Mutations in a nanobody directed at an Actinomycetes carrier domain-containing protein

The target was a carrier domain-containing protein from Actinomycetes.

Target sequence: MASAPWNETFETALRRGLPGLPAGEALPADVPLDAYGLDSLALIGVVGALETAFGVGLTGRVTVPVRTLTARLLWRAVETARRADGDDGRAGGAGTPGPSPWALA

Starting nanobody, numbered sequentially along the chain: EVQLVESGGGLVQPGGSLTLSCAASGSSFSILATAWYRQAPGKKRELVAGIDNGGRTKYMDSVKGRFTISRDNAKNSVYLQMNSLRAEDTAVYYCAALVSRGGLVSVYWGQGTLVTVSS

Predicted starting complex, target first:
């Protein structure tokens, strides 16, 4: 059995912004999320929730074509942010563009 | 890049009013949506109000009828008019925006402005 490309923490946060995805249906990795009702305000909320849940800064990192944002691309942004923090050996997001108030939570 | 600056916070008595402003600056960008969040001590951050590029608004239930979000596109600014303020509205208020540049989107946050509602 193959694992999802992401973990349950990511899926829980993202599903809150997808009112058009029924709770019993799998979250597909490569479907544009606006098909499930993700709008601009919901995306702000999802990004903020992911920053809090993973302790990362995502300002300037979710940089994708507007109509191509998928769960896989968003997870990649989270993974990239996590690697940048760990690879530098430095604590926190001193290198993120602009401070993220989510890090205070 | 894009910078968001909040202003208008301060100390106000219960029942009073404040207007918060969120001004965006930078070059070669457009704003698709702006939202106000707040965080009180010991509480998680919560959405207060948002406005999208089409002018649709959302409000949390406890502020409906008291707060109004509006946008001035010429000034790249979003405003939160807060009326009938209560002690429970005391928090740091943050603006956040979904920004488009060259067909790519990103989320930016301001540094926050403190609102204190106290006798």
């Amino acid at each position: 059995m193959a694992s999802a490309p992401w973990n349950e923490t990511f899926e829980t946060a993202l599903r809150r912004g997808l009112p058009g995805l029924p709770a019993g249906e799998a979250l597909p990795a490569d479907v544009p999320l606006d098909a499930y009702g993700l709008d601009s305000l919901a995306l702000i909320g999802v990004v903020g929730a992911l920053e809090t849940a993973f302790g990362v800064g995502l300002t300037g990192r979710v940089t994708v074509p507007v109509r191509t944002l998928t769960a896989r691309l968003l997870w990649r942004a989270v993974e990239t942010a996590r690697r940048a923090d760990g690879d530098d050996g430095r604590a926190g997001g001193a290198g993120t563009p602009g401070p993220s108030p989510w890090a205070l939570a | 890049e894009v910078q968001l600056v909040e202003s208008g916070g301060g100390l106000v008595q219960p029942g009073g009013s404040l207007t918060l402003s969120c001004a965006a600056s930078g070059s070669s960008f457009s704003i698709l949506a702006t939202a106000w969040y707040r965080q009180a001590p010991g509480k998680k951050r919560e959405l207060v109000a948002g406005i999208d590029n089409g002018g649709r608004t959302k409000y949390m239930d406890s502020v409906k009828g008291r707060f109004t979000i509006s946008r001035d596109n010429a000034k790249n600014s979003v405003y939160l008019q807060m009326n009938s303020l209560r002690a429970e509205d005391t928090a740091v208020y943050y603006c956040a925006a979904l920004v488009s540049r060259g067909g790519l989107v990103s989320v930016y946050w301001g540094q926050g402005t403190l609102v204190t509602v106290s006798s």

All structures and effects on binding were computed, and none was tested experimentally.

Candidate 1. The binder mutations were Asp52 to Ser, Ala96 to Leu, Leu104 to Glu and Tyr108 to His. Predicted binding was reduced relative to the starting design. Leu104 had rested on target Thr63 and Pro65, whereas Glu only grazed Thr63, and His108 lost the tyrosine's contact with target Thr59. These losses in CDR3 may have outweighed the closer packing of Leu96 against target Ile44.

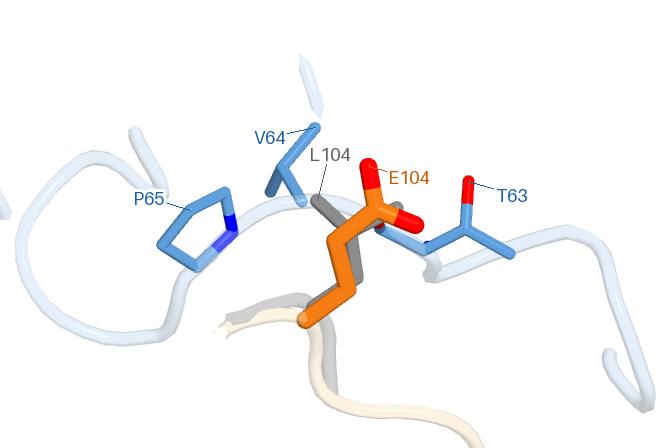
Binder Leu104 to Glu beside target Thr63, Val64 and Pro65, with the old side chain gray, the new one orange and target residues blue. Each close-up shows one of several predicted models, with close polar atoms joined by dashes; the text goes by what most predictions agree on, which may be fewer bonds.

Candidate 2. Binder Ala33 to Trp, Ala35 to Ile, Asp52 to Leu and Lys58 to Asn came out far behind the starting design in the prediction. The binder could not be placed reliably. Both alanines had faced the target helix bearing Ser40, Leu41 and Ile44, where larger side chains may not have fitted.

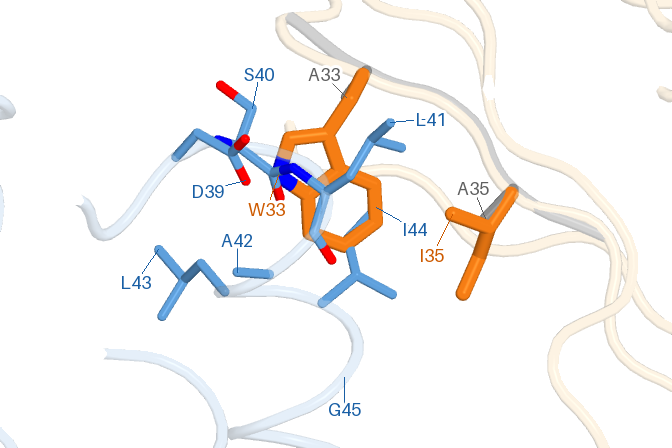
Binder Ala33 to Trp and Ala35 to Ile, overlaid on the earlier pose, near target Ser40, Leu41 and Ile44.

Candidate 3. With Lys58 to Thr, Val105 to His and Val107 to Leu, the binder scored below the starting design. His105 and Leu107 kept the valines' contacts, but Thr58 no longer reached target Leu41. Losing the lysine's long aliphatic stem from that hydrophobic residue was a plausible cost, though it was not isolated.

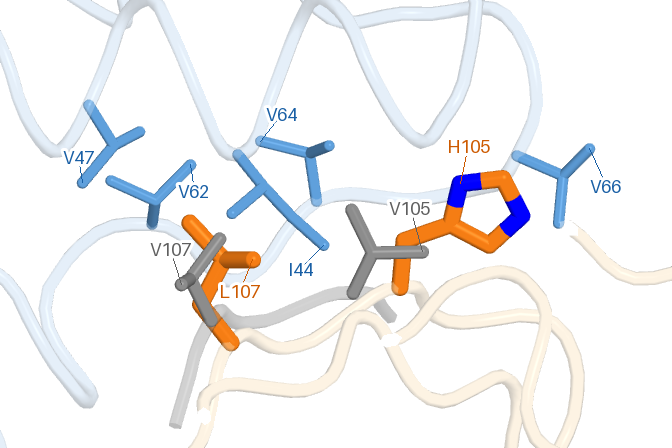
Binder Val107 to Leu and Val105 to His with target Ile44, Val47, Val64 and Val66.

Candidate 4. Binder Ala97 to Ile, Ser106 to Val, Val107 to His and Tyr108 to Ser were together predicted to weaken binding greatly. His107 kept contact with target Val47 and gained a backbone hydrogen bond to target Gly60, but left target Ile44. Ser108 only brushed target Thr59, which the tyrosine had covered. The two polar replacements probably sacrificed useful packing, and the starting design remained the running best.

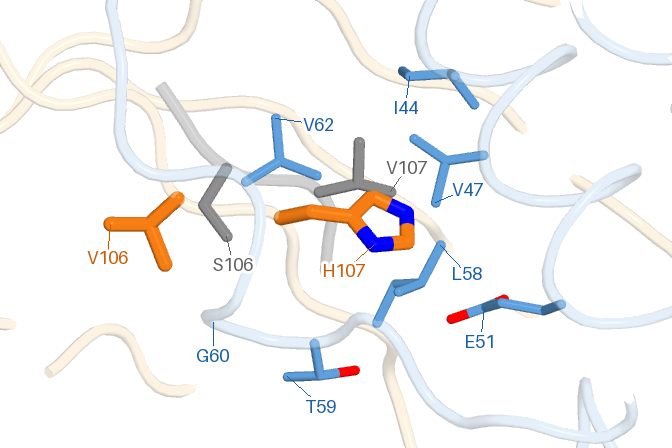
Binder Val107 to His and Ser106 to Val with target Ile44, Val47, Thr59 and Gly60.

Candidate 5. The binder received Ile51 to Asn, Leu104 to Pro and Ser106 to Asn. Predicted binding improved, making this the running best. Where Ser106 had only skimmed the target loop, the longer Asn formed a hydrogen bond to the backbone of target Gly60. Binder Val107 and Arg45 also gained hydrogen bonds, to target Thr59 and Thr52 respectively. These gains may have offset lost packing against target Pro65 and lost backbone bonds to target Val64 and Val66. A salt bridge joined binder Arg56 to target Asp39, but had also appeared in lower-scoring candidates.

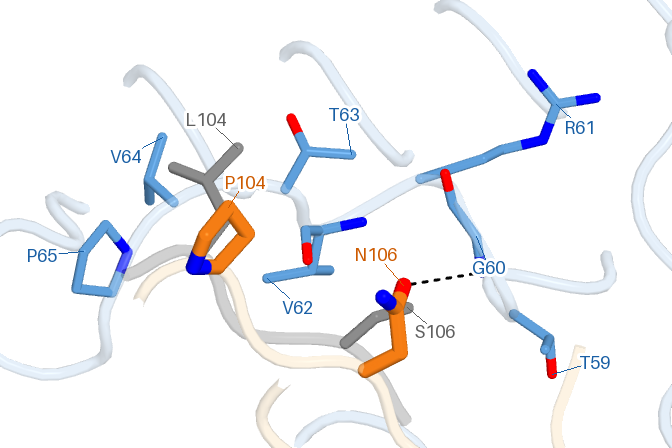
Binder Leu104 to Pro and Ser106 to Asn along the target loop from Thr59 to Pro65.

Candidate 6. Binder Ser28 to Gly, Ala33 to Gly, Leu98 to Ala and Pro104 to Leu scored below the new running best. Gly33 lacked the methyl group that had met target Ser40 and Leu41, and Ala98 fell short of target Leu43. Leu104 extended its position's contact from target Thr63 to Val64 and Pro65, but apparently did not compensate for thinner packing against the helix.

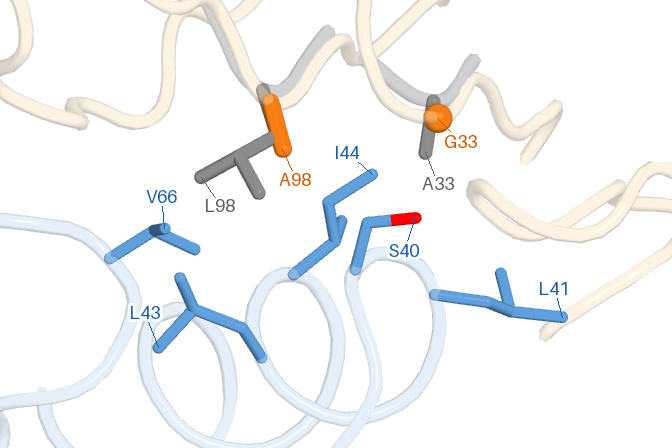
Binder Leu98 to Ala and Ala33 to Gly with target Ser40, Leu41, Leu43 and Ile44.

Candidate 7. The binder mutations were Ala35 to Pro, Asn51 to Pro, Gly103 to Ile and Pro104 to Ile. The candidate came out far behind in the prediction. No dependable bound arrangement emerged, so contacts could not explain the result. Proline lacks a backbone amide hydrogen and may have disturbed the binder strands facing target Leu41 and Ile44.

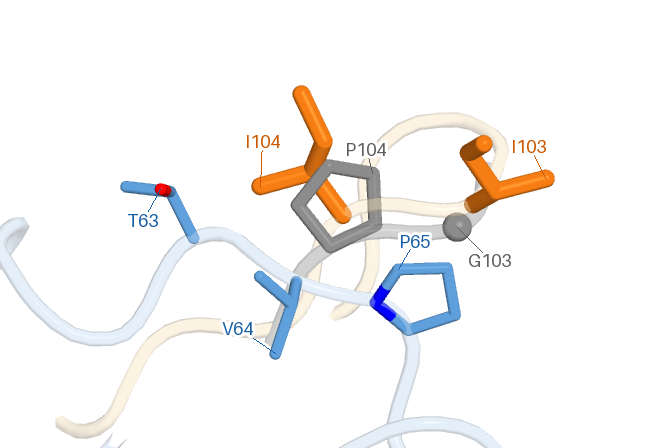
Binder Pro104 to Ile and Gly103 to Ile with target Thr63, Val64 and Pro65.

Candidate 8. Binder Ala35 to Ser, Leu98 to Glu and Pro104 to Arg sharply reduced predicted binding. Glu98 gained a hydrogen bond to target Ser40 but lost target Leu43, and its charge lay against hydrophobic target Ile44, probably an unfavorable setting. Arg104 made only glancing contact with target Thr63, where the proline had packed.

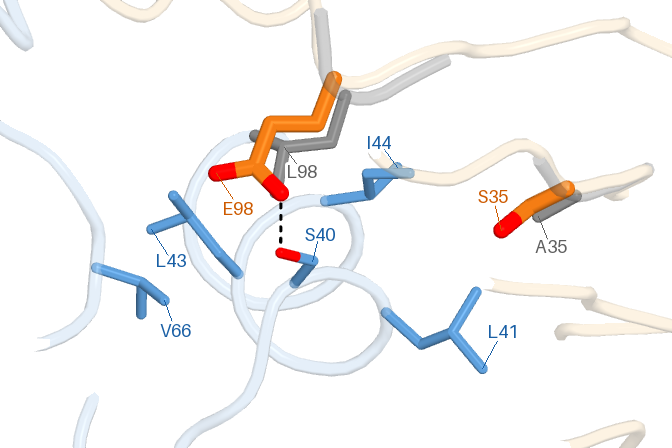
Binder Leu98 to Glu and Ala35 to Ser with target Ser40, Leu41, Leu43 and Ile44.

Candidate 9. Binder Asn51 to Ile, Asn53 to Asp and Val105 to Pro were predicted to strengthen binding, and all were carried forward. Val105 had leaned on target Val66, whereas the proline ring nestled among target Val62, Pro65 and Val66. Contacts at binder positions 51 and 53 were unchanged. Broader nonpolar packing, perhaps with a stiffer CDR3, was therefore the likeliest explanation, although the proline was not tested alone.

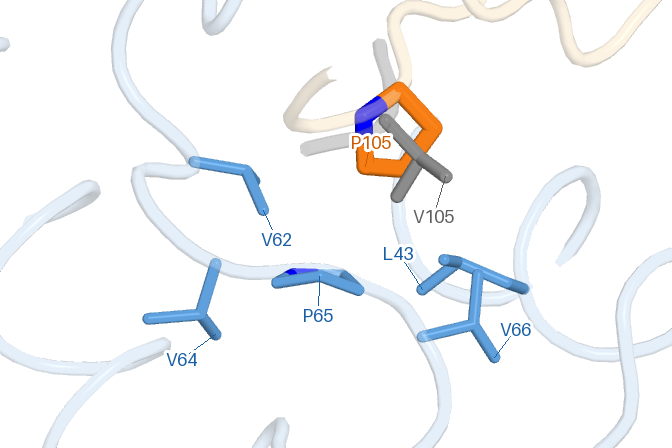
Binder Val105 to Pro with target Leu43, Val62, Val64, Pro65 and Val66.

Candidate 10. With Leu32 to Ser, Gly50 to Val and Pro105 to Tyr, the binder scored far below the running best. Its position on the target was too uncertain to assign contacts. Tyrosine may have been too bulky for the proline's niche, and Val50 may have crowded the surface near target Leu41.

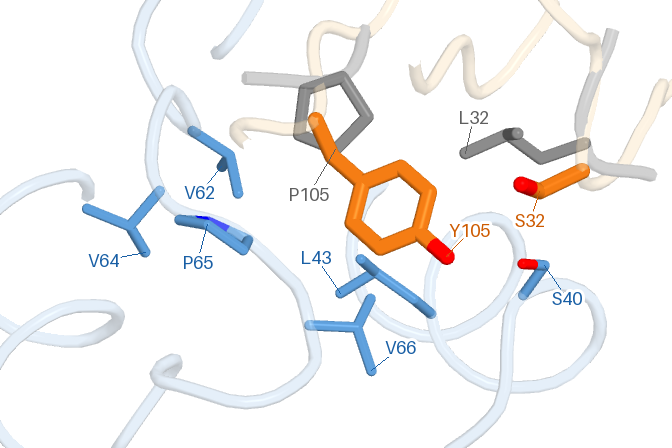
Binder Pro105 to Tyr and Leu32 to Ser with target Ser40, Val62, Pro65 and Val66.

Candidate 11. The binder received Leu98 to Ala, Arg101 to Gln, Gly102 to Arg and Pro104 to Leu. It came out ahead in the prediction and became the running best. Ala98 again gave up target Leu43, but binder Pro105 now covered that residue, which may explain why alanine was tolerated here. Leu104 kept the contacts with target Thr63 and Val64, and positions 101 and 102 had no lasting target contact before or after. The contacts did not clearly account for the gain.

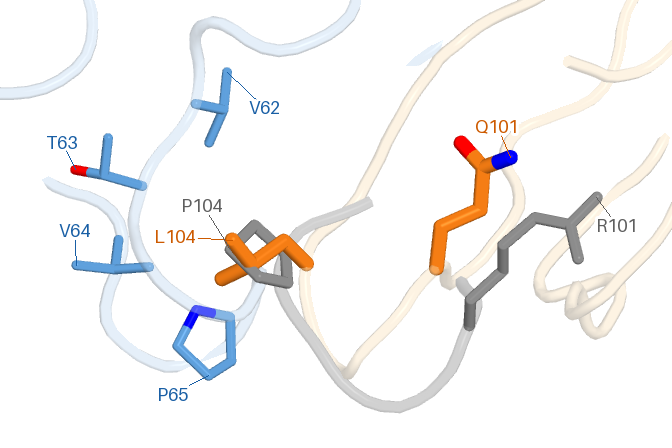
Binder Pro104 to Leu and Arg101 to Gln with target Val62, Thr63, Val64 and Pro65.

Candidate 12. Binder Ala35 to Met, Arg56 to Lys, Gly103 to Tyr and Pro105 to Val greatly reduced predicted binding. Val105 lost the proline's packing against target Leu43, Val62 and Pro65. New backbone hydrogen bonds to target Val64 and Val66 and a salt bridge from Lys56 to target Asp39 did not compensate. Met35 pressed against target Leu41 and Ile44, possibly at its neighbors' expense, since binder Lys58 and Ala98 lost packing on the same helix.

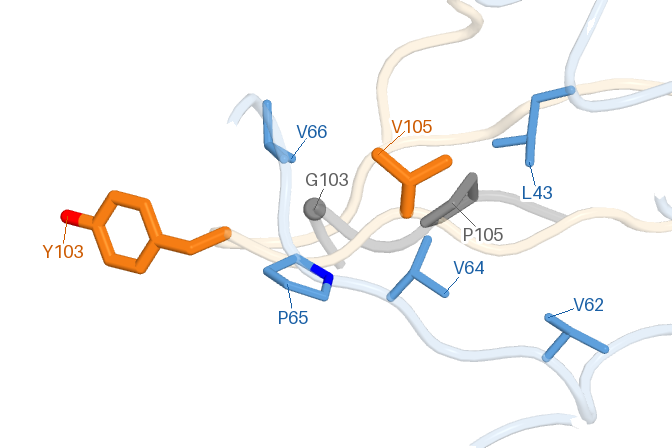
Binder Pro105 to Val and Gly103 to Tyr with target Leu43, Val62, Val64, Pro65 and Val66.

Candidate 13. The binder mutations were Ala33 to Gly, Ala98 to Leu, Pro105 to Ala and Asn106 to Ser. This set scored far below the running best. Leu98 regained target Leu43, but Ala105 traded the proline's packing for a backbone bond to target Val64. Ser106 lost the hydrogen bond to target Gly60, and Gly33 only brushed target Ser40 and Leu41. The fit appeared looser at both helix and loop.

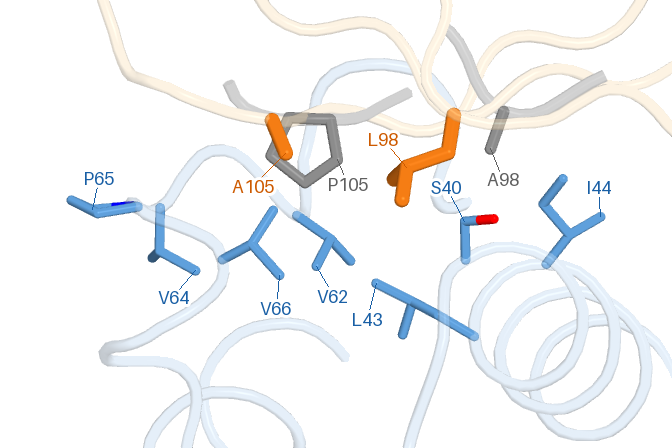
Binder Pro105 to Ala and Ala98 to Leu with target Ser40, Leu43, Ile44, Val62 and Val64.

Candidate 14. Binder Ala33 to Gly, Ala98 to Leu, Arg102 to Asp and Pro105 to Val were predicted to weaken binding markedly. Gly33 again loosened contact with the helix, Leu98 reached target Leu43, and position 102 stayed clear of the target. Val105 bonded to the backbone of target Val64 but packed only against target Val66. Because binder Asn106 was retained, the result suggested that it could not make up for losses at positions 33 and 105.

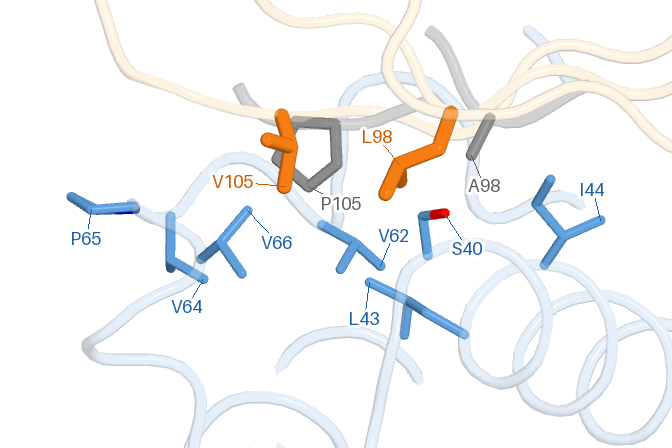
Binder Pro105 to Val and Ala98 to Leu with target Leu43, Val62, Val64, Pro65 and Val66.

Candidate 15. With Leu32 to Gly, Ile51 to Leu and Leu104 to Gly, the binder fell far behind in the prediction. Gly32 lost contact with target Ser40, and Gly104 merely skimmed the loop where leucine had covered target Thr63 and Val64. Position 51 still grazed target Leu41. Lost packing and greater loop flexibility probably outweighed new hydrogen bonds elsewhere.

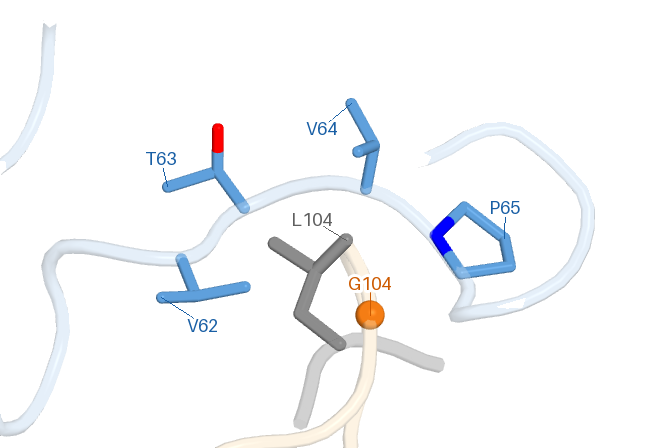
Binder Leu104 to Gly with target Val62, Thr63, Val64 and Pro65.

Candidate 16. The binder received Ala35 to Ile, Ala98 to Phe and Gly103 to Leu. Predicted binding was greatly reduced, and no reliable complex was obtained. Both alanines had sat near target Ile44, so crowding against the helix was a possible cause.

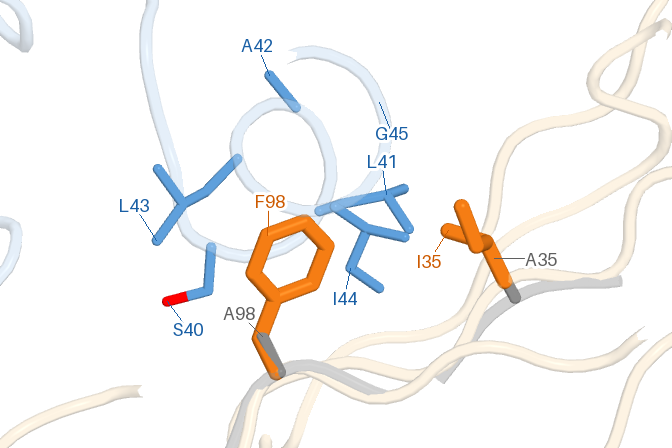
Binder Ala98 to Phe and Ala35 to Ile, overlaid on the earlier pose, near target Ser40, Leu41, Leu43 and Ile44.

Candidate 11 was the best design overall, scoring far above the start with a confidently predicted interface. Its net mutations were Asn53 to Asp, Leu98 to Ala, Arg101 to Gln, Gly102 to Arg, Val105 to Pro and Ser106 to Asn.

Final sequence: EVQLVESGGGLVQPGGSLTLSCAASGSSFSILATAWYRQAPGKKRELVAGIDDGGRTKYMDSVKGRFTISRDNAKNSVYLQMNSLRAEDTAVYYCAAAVSQRGLPNVYWGQGTLVTVSS

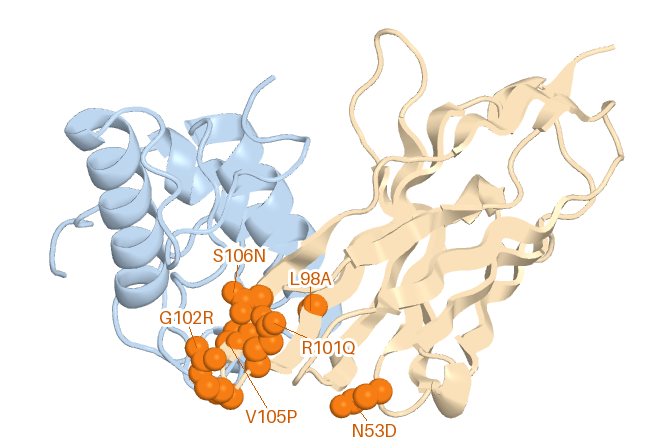
The final complex, with the target pale blue, the binder pale orange and side chains that differ from the start as orange spheres.

The predictions favored close, mostly nonpolar packing against the target helix around Ile44 and the target loop from Thr59 to Val66. Because mutations always came in groups, preferences at single positions remained inferences. At the loop, the favored binder had leucine or proline at 104 against target Thr63 and Val64, and a compact proline at 105 among target Leu43, Val62, Pro65 and Val66. Binder Asn106 supplied an amide to bond with the backbone of target Gly60, and binder Tyr108 an aromatic ring to cover target Thr59.

At the helix, the predictions favored small alanines at binder positions 33 and 35, an aliphatic residue at 98 (alanine in the best design) and valine at 107 against target Ile44 and Val47. Binder Leu32 and Lys58 provided longer side chains that reached target Ser40 and Leu41 respectively. The unmutated binder framework completed the interface, with Tyr37 and Trp109 on target Ile44, and Gln39, Arg45, Tyr94 and Trp109 around target Trp102.

The predictions disfavored candidates with bulky residues at binder positions 33 or 35, an aromatic ring at 98, charge at 98 or 104, glycine at 32, 33 or 104, or any tested replacement of Pro105. Added salt bridges and backbone hydrogen bonds were not reliable substitutes for side-chain packing.